# Mutating an antibody Fv against vanillate O-demethylase ferredoxin subunit

The target was the vanillate O-demethylase ferredoxin subunit from Actinomycetes: MTEHAPASFEIELRRTGVVRVVPADRTALEIVRQELPHAEFNCLQGECGACVATVLDGIPDHRDTVLSQRARDAGKRVILCVSRSLTPRLAVDL

The starting antibody Fv, numbered sequentially along each chain, was: VH: QITLKESGPTLVKPTQTLTLTCTFSGFSLSKSFISVSWIRQPPGKALEWLALIRSGDRKVNNPSLKSRLTVTKDTSKNQVVLTMTNMDPVDTATYYCARAGGGQGLAYWGQGTLVTVSS VL: DIQMTQSPSSLSTSVGDRVTITCRASQGIIDFLAWYQQKPGKAPKLLIYEASSLASGVASRFSGSGSGTDFTFTISSLQPEDVATYFCQQRLSSPSTFGQGTKLEIK

Here is the predicted structure of the unmutated complex.
Amino acid sequence: MTEHAPASFEIELRRTGVVRVVPADRTALEIVRQELPHAEFNCLQGECGACVATVLDGIPDHRDTVLSQRARDAGKRVILCVSRSLTPRLAVDL
Amino acid sequence: QITLKESGPTLVKPTQTLTLTCTFSGFSLSKSFISVSWIRQPPGKALEWLALIRSGDRKVNNPSLKSRLTVTKDTSKNQVVLTMTNMDPVDTATYYCARAGGGQGLAYWGQGTLVTVSS
Amino acid sequence: DIQMTQSPSSLSTSVGDRVTITCRASQGIIDFLAWYQQKPGKAPKLLIYEASSLASGVASRFSGSGSGTDFTFTISSLQPEDVATYFCQQRLSSPSTFGQGTKLEIK
């Protein structure tokens, strides 16, 4: 059994109840698309809103350029293609 | 104080390559929340987003122009450079650089430079 | 690409009047919409971001609302200095695209 890397976090897809590990070398979007092949994306560079998700629990580690500072501070949205989690688990409304 | 300024030729002949430089101050492209975009506006027409560049050499080009556009940066000089090949009279426009970042849309713009493409 | 269609294309009204401009996206953009003011010979000025948030230093008579595909920009009481062209911009999908503009004049 392979232990998870220390920099990893868990993403919970609340609508399906699935929890998956996001390894340090993978994006949250990549992991989400394994479960939800139709999850939307576009630029993959964190500059557009196409991969936005609603955060239900946890604190995002924001790395995008598209959400406002107020939106980033509120922690209710995350840009899945570039952002990660400051908490061990991030729950999203997917 | 955040400022951006476009520089480069104002007259270009058809088929030539346009090179524009955006020189900025008051911020750095080393920061992960900041990007610089190039936007143009043909006289009397809508703005058209061309490209952006951000930290980590991340770039996005408008796909309708992708083979013609190159965007690069020199972080030590606070400069972003747009190169656009095979210019045509329809490319006549005012060219702007603007800062996107902090999620507030394009809050900081250069004054713009009119580039005319004609023989 | 997501097309942004503004209405009306031009508008002439009186100082003190309420001004309403609409912007429709060809597909849903959530609230990833900004509004800009542009005066002749000048760069655009950001007024509204995230559909309804007022940009720093912008007068409170300006406001925005909407989500999805239909968005509204409002000037509650038109002032002489508000004569300009107004543009919306979607930021959901690359390439980011702008509306064609609404030219606002005073009668």

Every structure and outcome here was computed, and none was measured in a laboratory.

## Heavy-chain R54D+K59N

In CDR-H2, R54 hydrogen-bonded to the backbone of target Q45 and R63 and lay against T65, while K59 only grazed target Q45. R54D+K59N was predicted to destabilize the complex, so the starting design remained the incumbent. The variant could not be placed reliably on the target. Aspartate cannot donate arginine's hydrogen bonds, a plausible cause, although the two mutations were not separated.

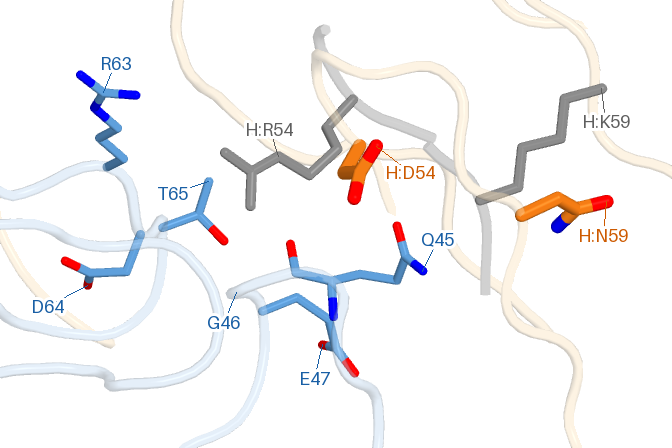
Heavy-chain R54D+K59N laid onto the earlier pose near target Q45, R63 and T65, with old side chains gray, new ones orange and target residues blue. Only one of the repeated predictions is pictured each time, with dashes for its possible hydrogen bonds; some don't hold up in repeat predictions, and the text doesn't count them.

## Light-chain L92F

L92 in CDR-L3 rested on target G49 and A50 and formed backbone hydrogen bonds with both. Predicted affinity rose with L92F, and the variant became the incumbent. Phenylalanine kept the same contacts, so these alone did not explain the gain. Its broad ring may have covered the two small residues better.

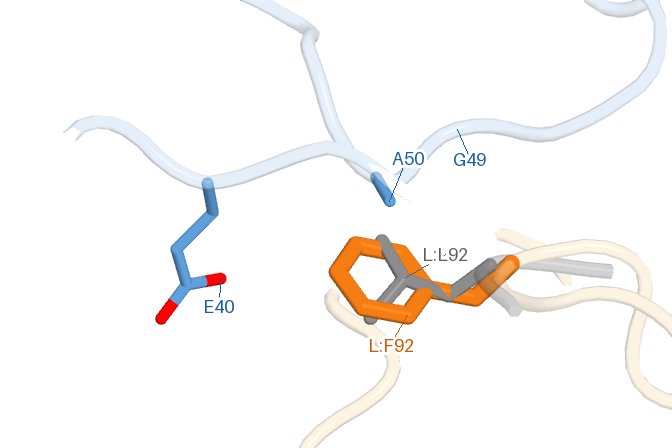
Light-chain L92F beside target E40, G49 and A50.

## Heavy-chain Q104E + light-chain I30L

Heavy-chain Q104 in CDR-H3 had no persistent target contact, and light-chain I30 in CDR-L1 brushed target V52 and R77. Q104E+I30L was expected to enhance affinity, and both mutations were kept. E104 settled against target S68, while L30 only skimmed V52. The added packing may have helped, but neither mutation was tested alone.

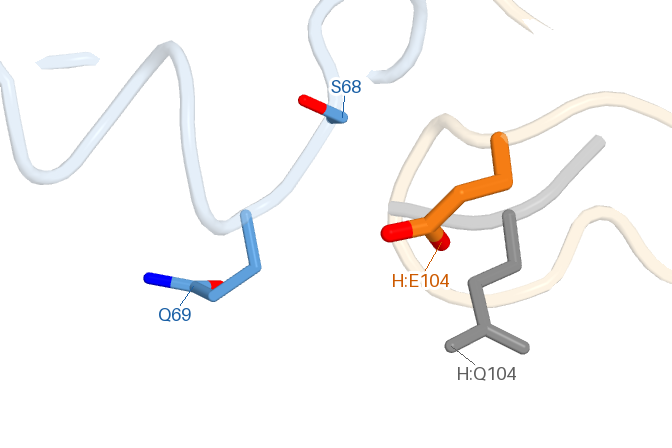
Heavy-chain Q104E near target S68 and Q69.

## Heavy-chain S32R+A100N

S32 in CDR-H1 lightly touched target R63, D64 and T65, and A100 in CDR-H3 had no regular partner. S32R+A100N was predicted to stabilize the complex and was carried forward.

R32 formed a salt bridge with target D61 and a hydrogen bond to the H62 backbone, while N100 bonded to the target T65 backbone. Elsewhere, heavy-chain R58 gained a hydrogen bond to target Q45, and heavy-chain G102 lost its backbone bond with target Q69. Together, the new polar contacts apparently outweighed that loss and any repulsion between R32 and nearby target R63.

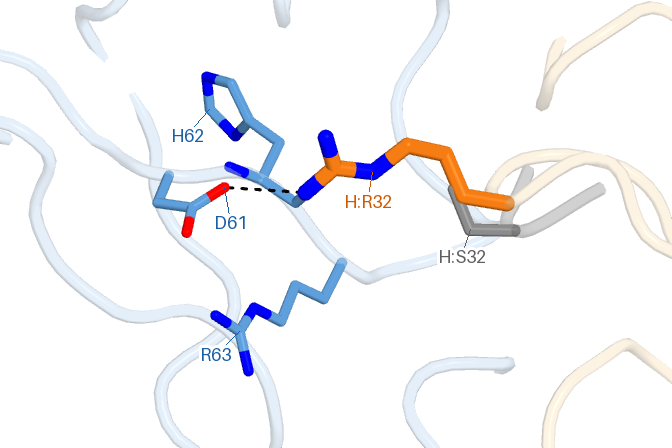
Heavy-chain S32R with target D61, H62 and R63.

## Light-chain Y49N

The framework residue Y49 leaned against target S68. With Y49N, predicted affinity fell, and the incumbent stayed. Asparagine made no lasting target contact, probably because it was too short to fill the space left by the ring.

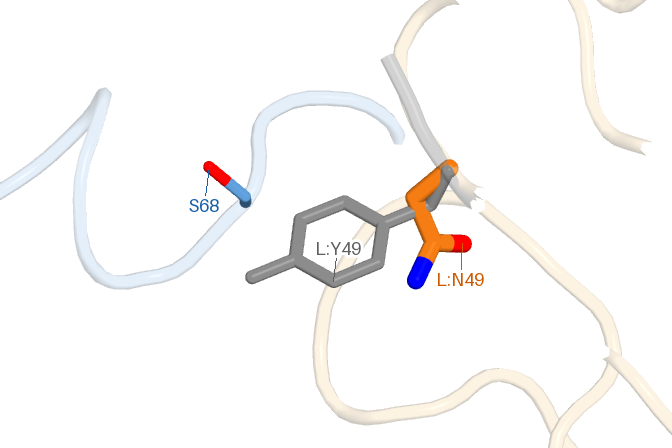
Light-chain Y49N and target S68.

## Heavy-chain F33Q + light-chain E50V

Heavy-chain F33 in CDR-H1 lay against target H62 and R72, and light-chain E50 in CDR-L2 hydrogen-bonded to target S68. The F33Q+E50V variant was expected to be a weaker binder and was dropped. Q33 still met target R72 and bonded to the H62 backbone, but V50 scarcely reached S68. Losing the aromatic face, the glutamate's hydrogen bond or both could have accounted for the decline.

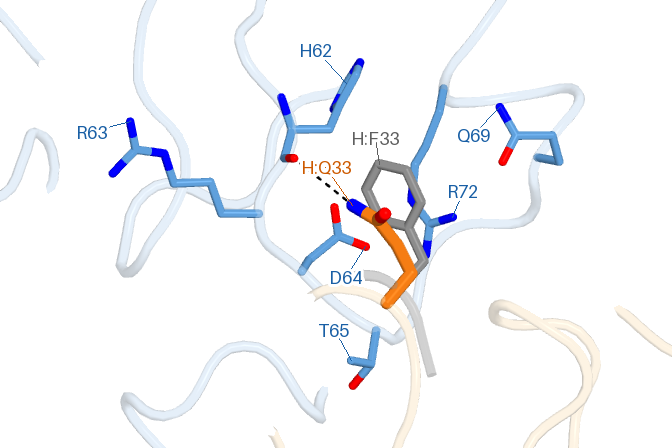
Heavy-chain F33Q among target residues including H62 and R72.

## Heavy-chain S55D+G102N

S55 in CDR-H2 made no consistent target contact, while G102 in CDR-H3 bonded through its backbone to target R72. Predicted affinity was higher for S55D+G102N, which became the incumbent. N102 kept the backbone bond and added side-chain hydrogen bonds to target Q69 and R72, although heavy-chain R58 lost its bond to target Q45. D55 found no partner. The amide's bonds offered one explanation, but an indirect or electrostatic effect of D55 remained possible.

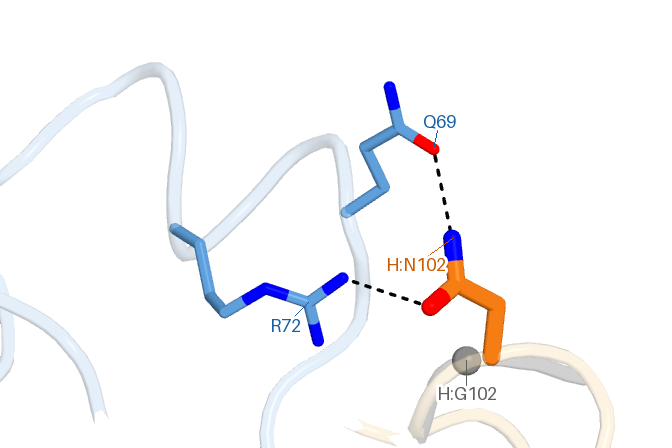
Heavy-chain G102N with target Q69 and R72.

## Light-chain D31N+E50K

D31 in CDR-L1 formed a salt bridge with target R77, and E50 bonded to both the side chain and backbone of target S68. D31N+E50K was predicted to destabilize the complex severely and was rejected. The Fv adopted a different pose, in which both new residues hydrogen-bonded to target Q34. Neutralizing one acid and reversing the other's charge probably spoiled the match to the original site, which included target R70 and R77.

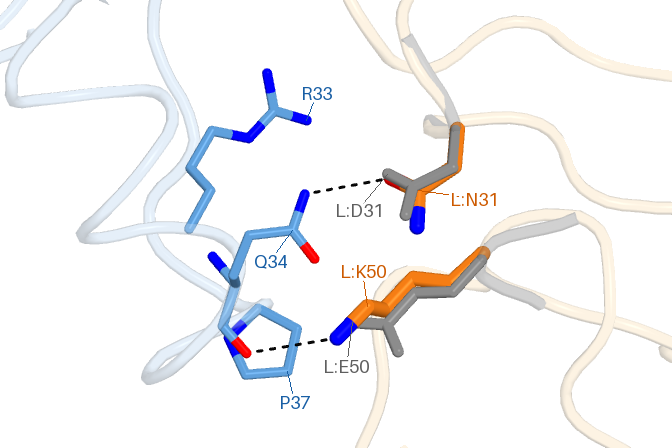
Light-chain D31N+E50K near target R33, Q34 and P37, with the old binder laid onto the new pose.

## Heavy-chain G103A + light-chain F92N

Heavy-chain G103 in CDR-H3 skimmed target T65 through S68, as well as R72. Light-chain F92 by now covered target E40 along with G49 and A50. Predicted affinity fell steeply with G103A+F92N, and neither mutation was kept.

N92 retained the backbone bonds but none of the ring's packing, and A103 grazed only target S68. Heavy-chain N100 lost its bond to target T65, and the bonds of heavy-chain N102 were rearranged. The extra methyl may have displaced CDR-H3, compounding the loss of the ring.

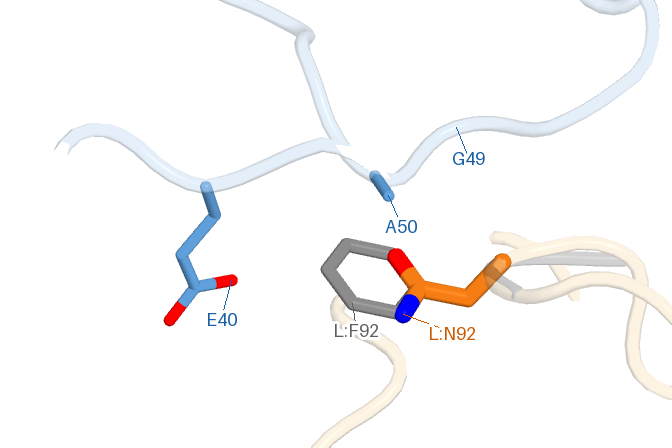
Light-chain F92N beside target E40, G49 and A50.

## Heavy-chain R32I + light-chain F92L

R32I replaced the heavy-chain arginine that engaged target D61 and H62, and F92L replaced the light-chain ring over target E40, G49 and A50. The pair was expected to reduce affinity, leaving the incumbent in place. I32 rested on target R63 without either polar bond. L92 kept its backbone bonds but packed only against target G49. Both losses plausibly mattered, and leucine had already compared poorly with phenylalanine here.

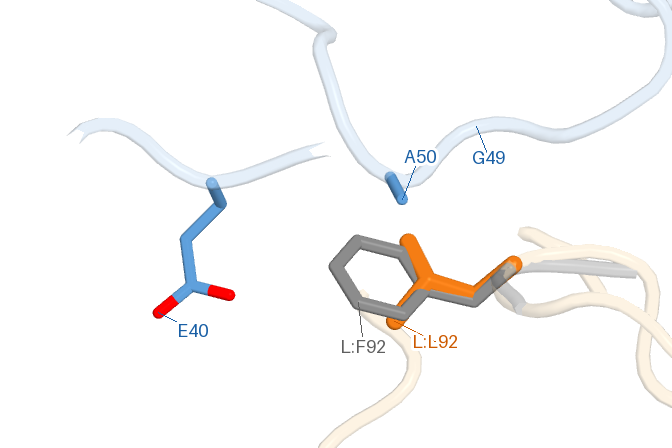
Light-chain F92L with target E40, G49 and A50.

## Light-chain L30K

L30 had only glancing contact with target V52 and R77. Predicted affinity was essentially unchanged by L30K, and leucine was retained. Lysine packed against V52, presumably through its methylene groups. Tolerance of a new charge suggested a peripheral, partly exposed position.

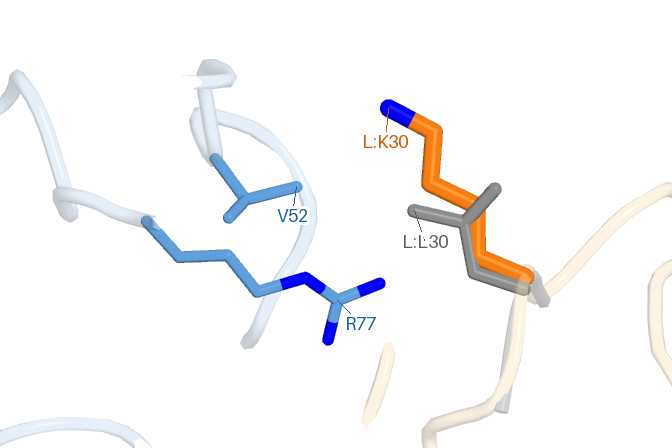
Light-chain L30K near target V52 and R77.

## Heavy-chain G103Y

G103Y put a large ring where glycine had brushed target T65 through S68 and R72. Predicted affinity was lower, so glycine stayed. Tyrosine made only faint contact with target S68. Heavy-chain N102 traded its bonds to target R72 for a backbone bond with Q69, and light-chain E50 lost its bond to the target S68 backbone. This single mutation suggested that glycine's small size or flexibility let the surrounding residues seat properly.

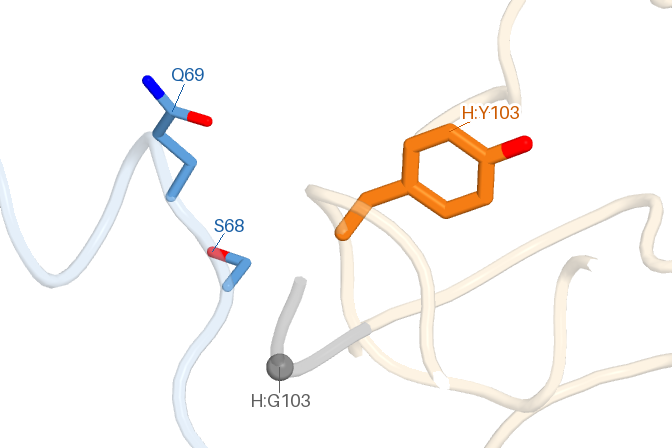
Heavy-chain G103Y near target S68 and Q69, with the old binder laid onto the new pose.

## Heavy-chain R32S+R54F

R32 engaged target D61 and H62, while R54 bonded to the backbone of target Q45 and R63 and rested on T65. The R32S+R54F variant was expected to be a much weaker binder and was discarded. S32 had no stable contact, and F54 lay against target Q45 and T65 without hydrogen bonds. Light-chain R91 also lost its bond to the target V66 backbone. Aromatic packing seemingly could not replace the two arginines' polar interactions.

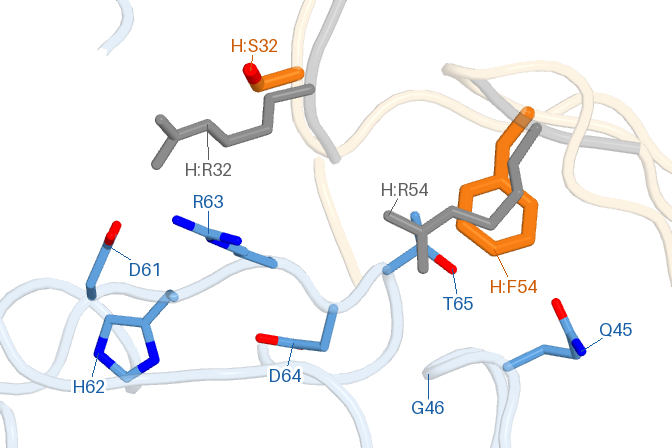
Heavy-chain R32S+R54F with target Q45, G46 and D61 through T65.

## Heavy-chain N102A + light-chain S93L

Heavy-chain N102 hydrogen-bonded to target Q69 and R72, and light-chain S93 in CDR-L3 to target N42. N102A+S93L left predicted affinity about level and was not adopted. A102 kept only the backbone bond to R72, and L93 packed against N42. Either the lost side-chain bonds were worth little, as is common when water competes for them, or leucine's packing compensated.

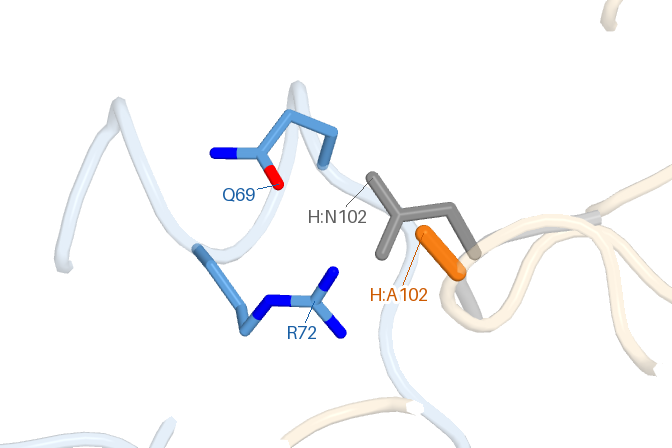
Heavy-chain N102A beside target Q69 and R72.

## Heavy-chain F33S+G103V

The ring of F33 sat against target H62 and R72, and G103 ran lightly along target T65 through S68. F33S+G103V was expected to reduce affinity sharply, and the incumbent stood. S33 bonded to the target D64 backbone, while V103 merely brushed target S68 and Q69. Heavy-chain R32 lost its bond to target H62, and the bonds of heavy-chain N102 shifted. Lost aromatic packing and a loop crowded by branched valine were both plausible causes.

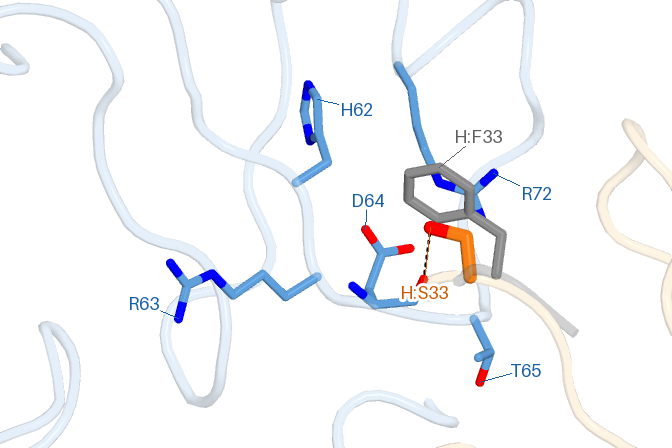
Heavy-chain F33S with target H62 through T65 and R72.

## Heavy-chain N102Q + light-chain D31Q

N102Q lengthened the heavy-chain amide that bonded to target Q69 and R72, and D31Q neutralized the light-chain partner of target R77. Predicted affinity was far lower, and the variant was set aside. Q102 kept only its backbone bond to R72, and Q31 made a hydrogen bond to R77 in place of the salt bridge. Alanine at 102 had shed the same bonds in a variant with little net change, which pointed toward the lost charge, although glutamine's bulk at 102 could also have hurt.

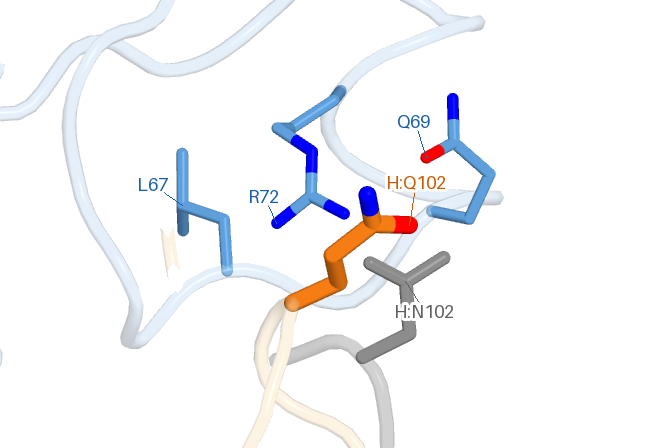
Heavy-chain N102Q near target L67, Q69 and R72.

## Heavy-chain R32S+R54L

R32S+R54L replaced the arginines that reached target D61 and the backbone of Q45, H62 and R63. It was predicted to destabilize the complex greatly and was not kept. S32 again lacked a steady partner, and L54 retained only the packing against target T65. As with phenylalanine, a new bond from heavy-chain R58 to the target Q45 backbone appeared insufficient, suggesting that this surface favored the arginines' charge and hydrogen-bond donors.

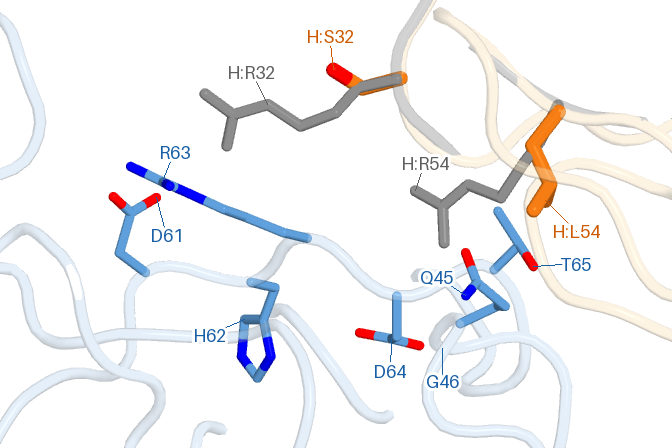
Heavy-chain R32S+R54L with target Q45, G46 and D61 through T65.

## The final design and what the predictions favored

The best design carried heavy-chain S32R+S55D+A100N+G102N+Q104E and light-chain I30L+L92F. Its interface was modelled with confidence, and it was expected to be a far stronger binder than the starting Fv.

Its sequence was: VH: QITLKESGPTLVKPTQTLTLTCTFSGFSLSKRFISVSWIRQPPGKALEWLALIRDGDRKVNNPSLKSRLTVTKDTSKNQVVLTMTNMDPVDTATYYCARNGNGEGLAYWGQGTLVTVSS VL: DIQMTQSPSSLSTSVGDRVTITCRASQGILDFLAWYQQKPGKAPKLLIYEASSLASGVASRFSGSGSGTDFTFTISSLQPEDVATYFCQQRFSSPSTFGQGTKLEIK

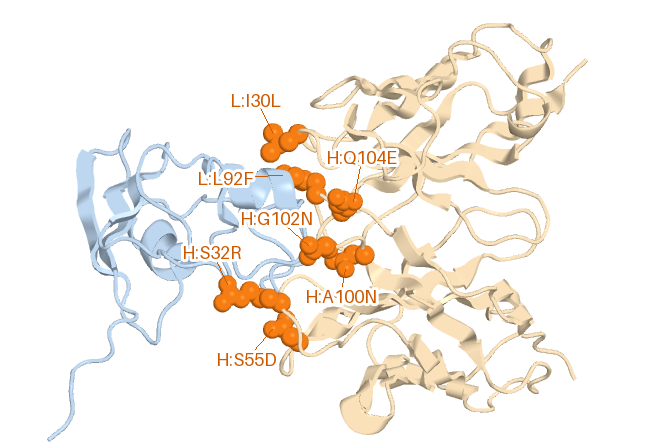
The final complex, with the target pale blue, the binder pale orange and side chains that differ from the start as orange spheres.

On the heavy chain, the predictions favored long, positive hydrogen-bond donors at 32 and 54, facing target D61 and the backbone of Q45, H62 and R63. They also favored an aromatic ring at 33 against target H62 and R72, and glycine at 103. Asparagine at 100 reached the target T65 backbone. Except for glycine, these preferences rested on paired mutations.

On the light chain, single mutations supported aromatic rings at 49, against target S68, and at 92, over target G49 and A50. Paired mutations favored acids at 31 and 50, facing target R77 and S68 respectively. Light-chain 30 and 93 and heavy-chain 102 appeared to allow some variation.

The changes to avoid, by these predictions, were stripping the heavy-chain arginines, neutralizing or reversing the light-chain acids, shrinking the aromatic contacts and adding a side chain at heavy-chain 103.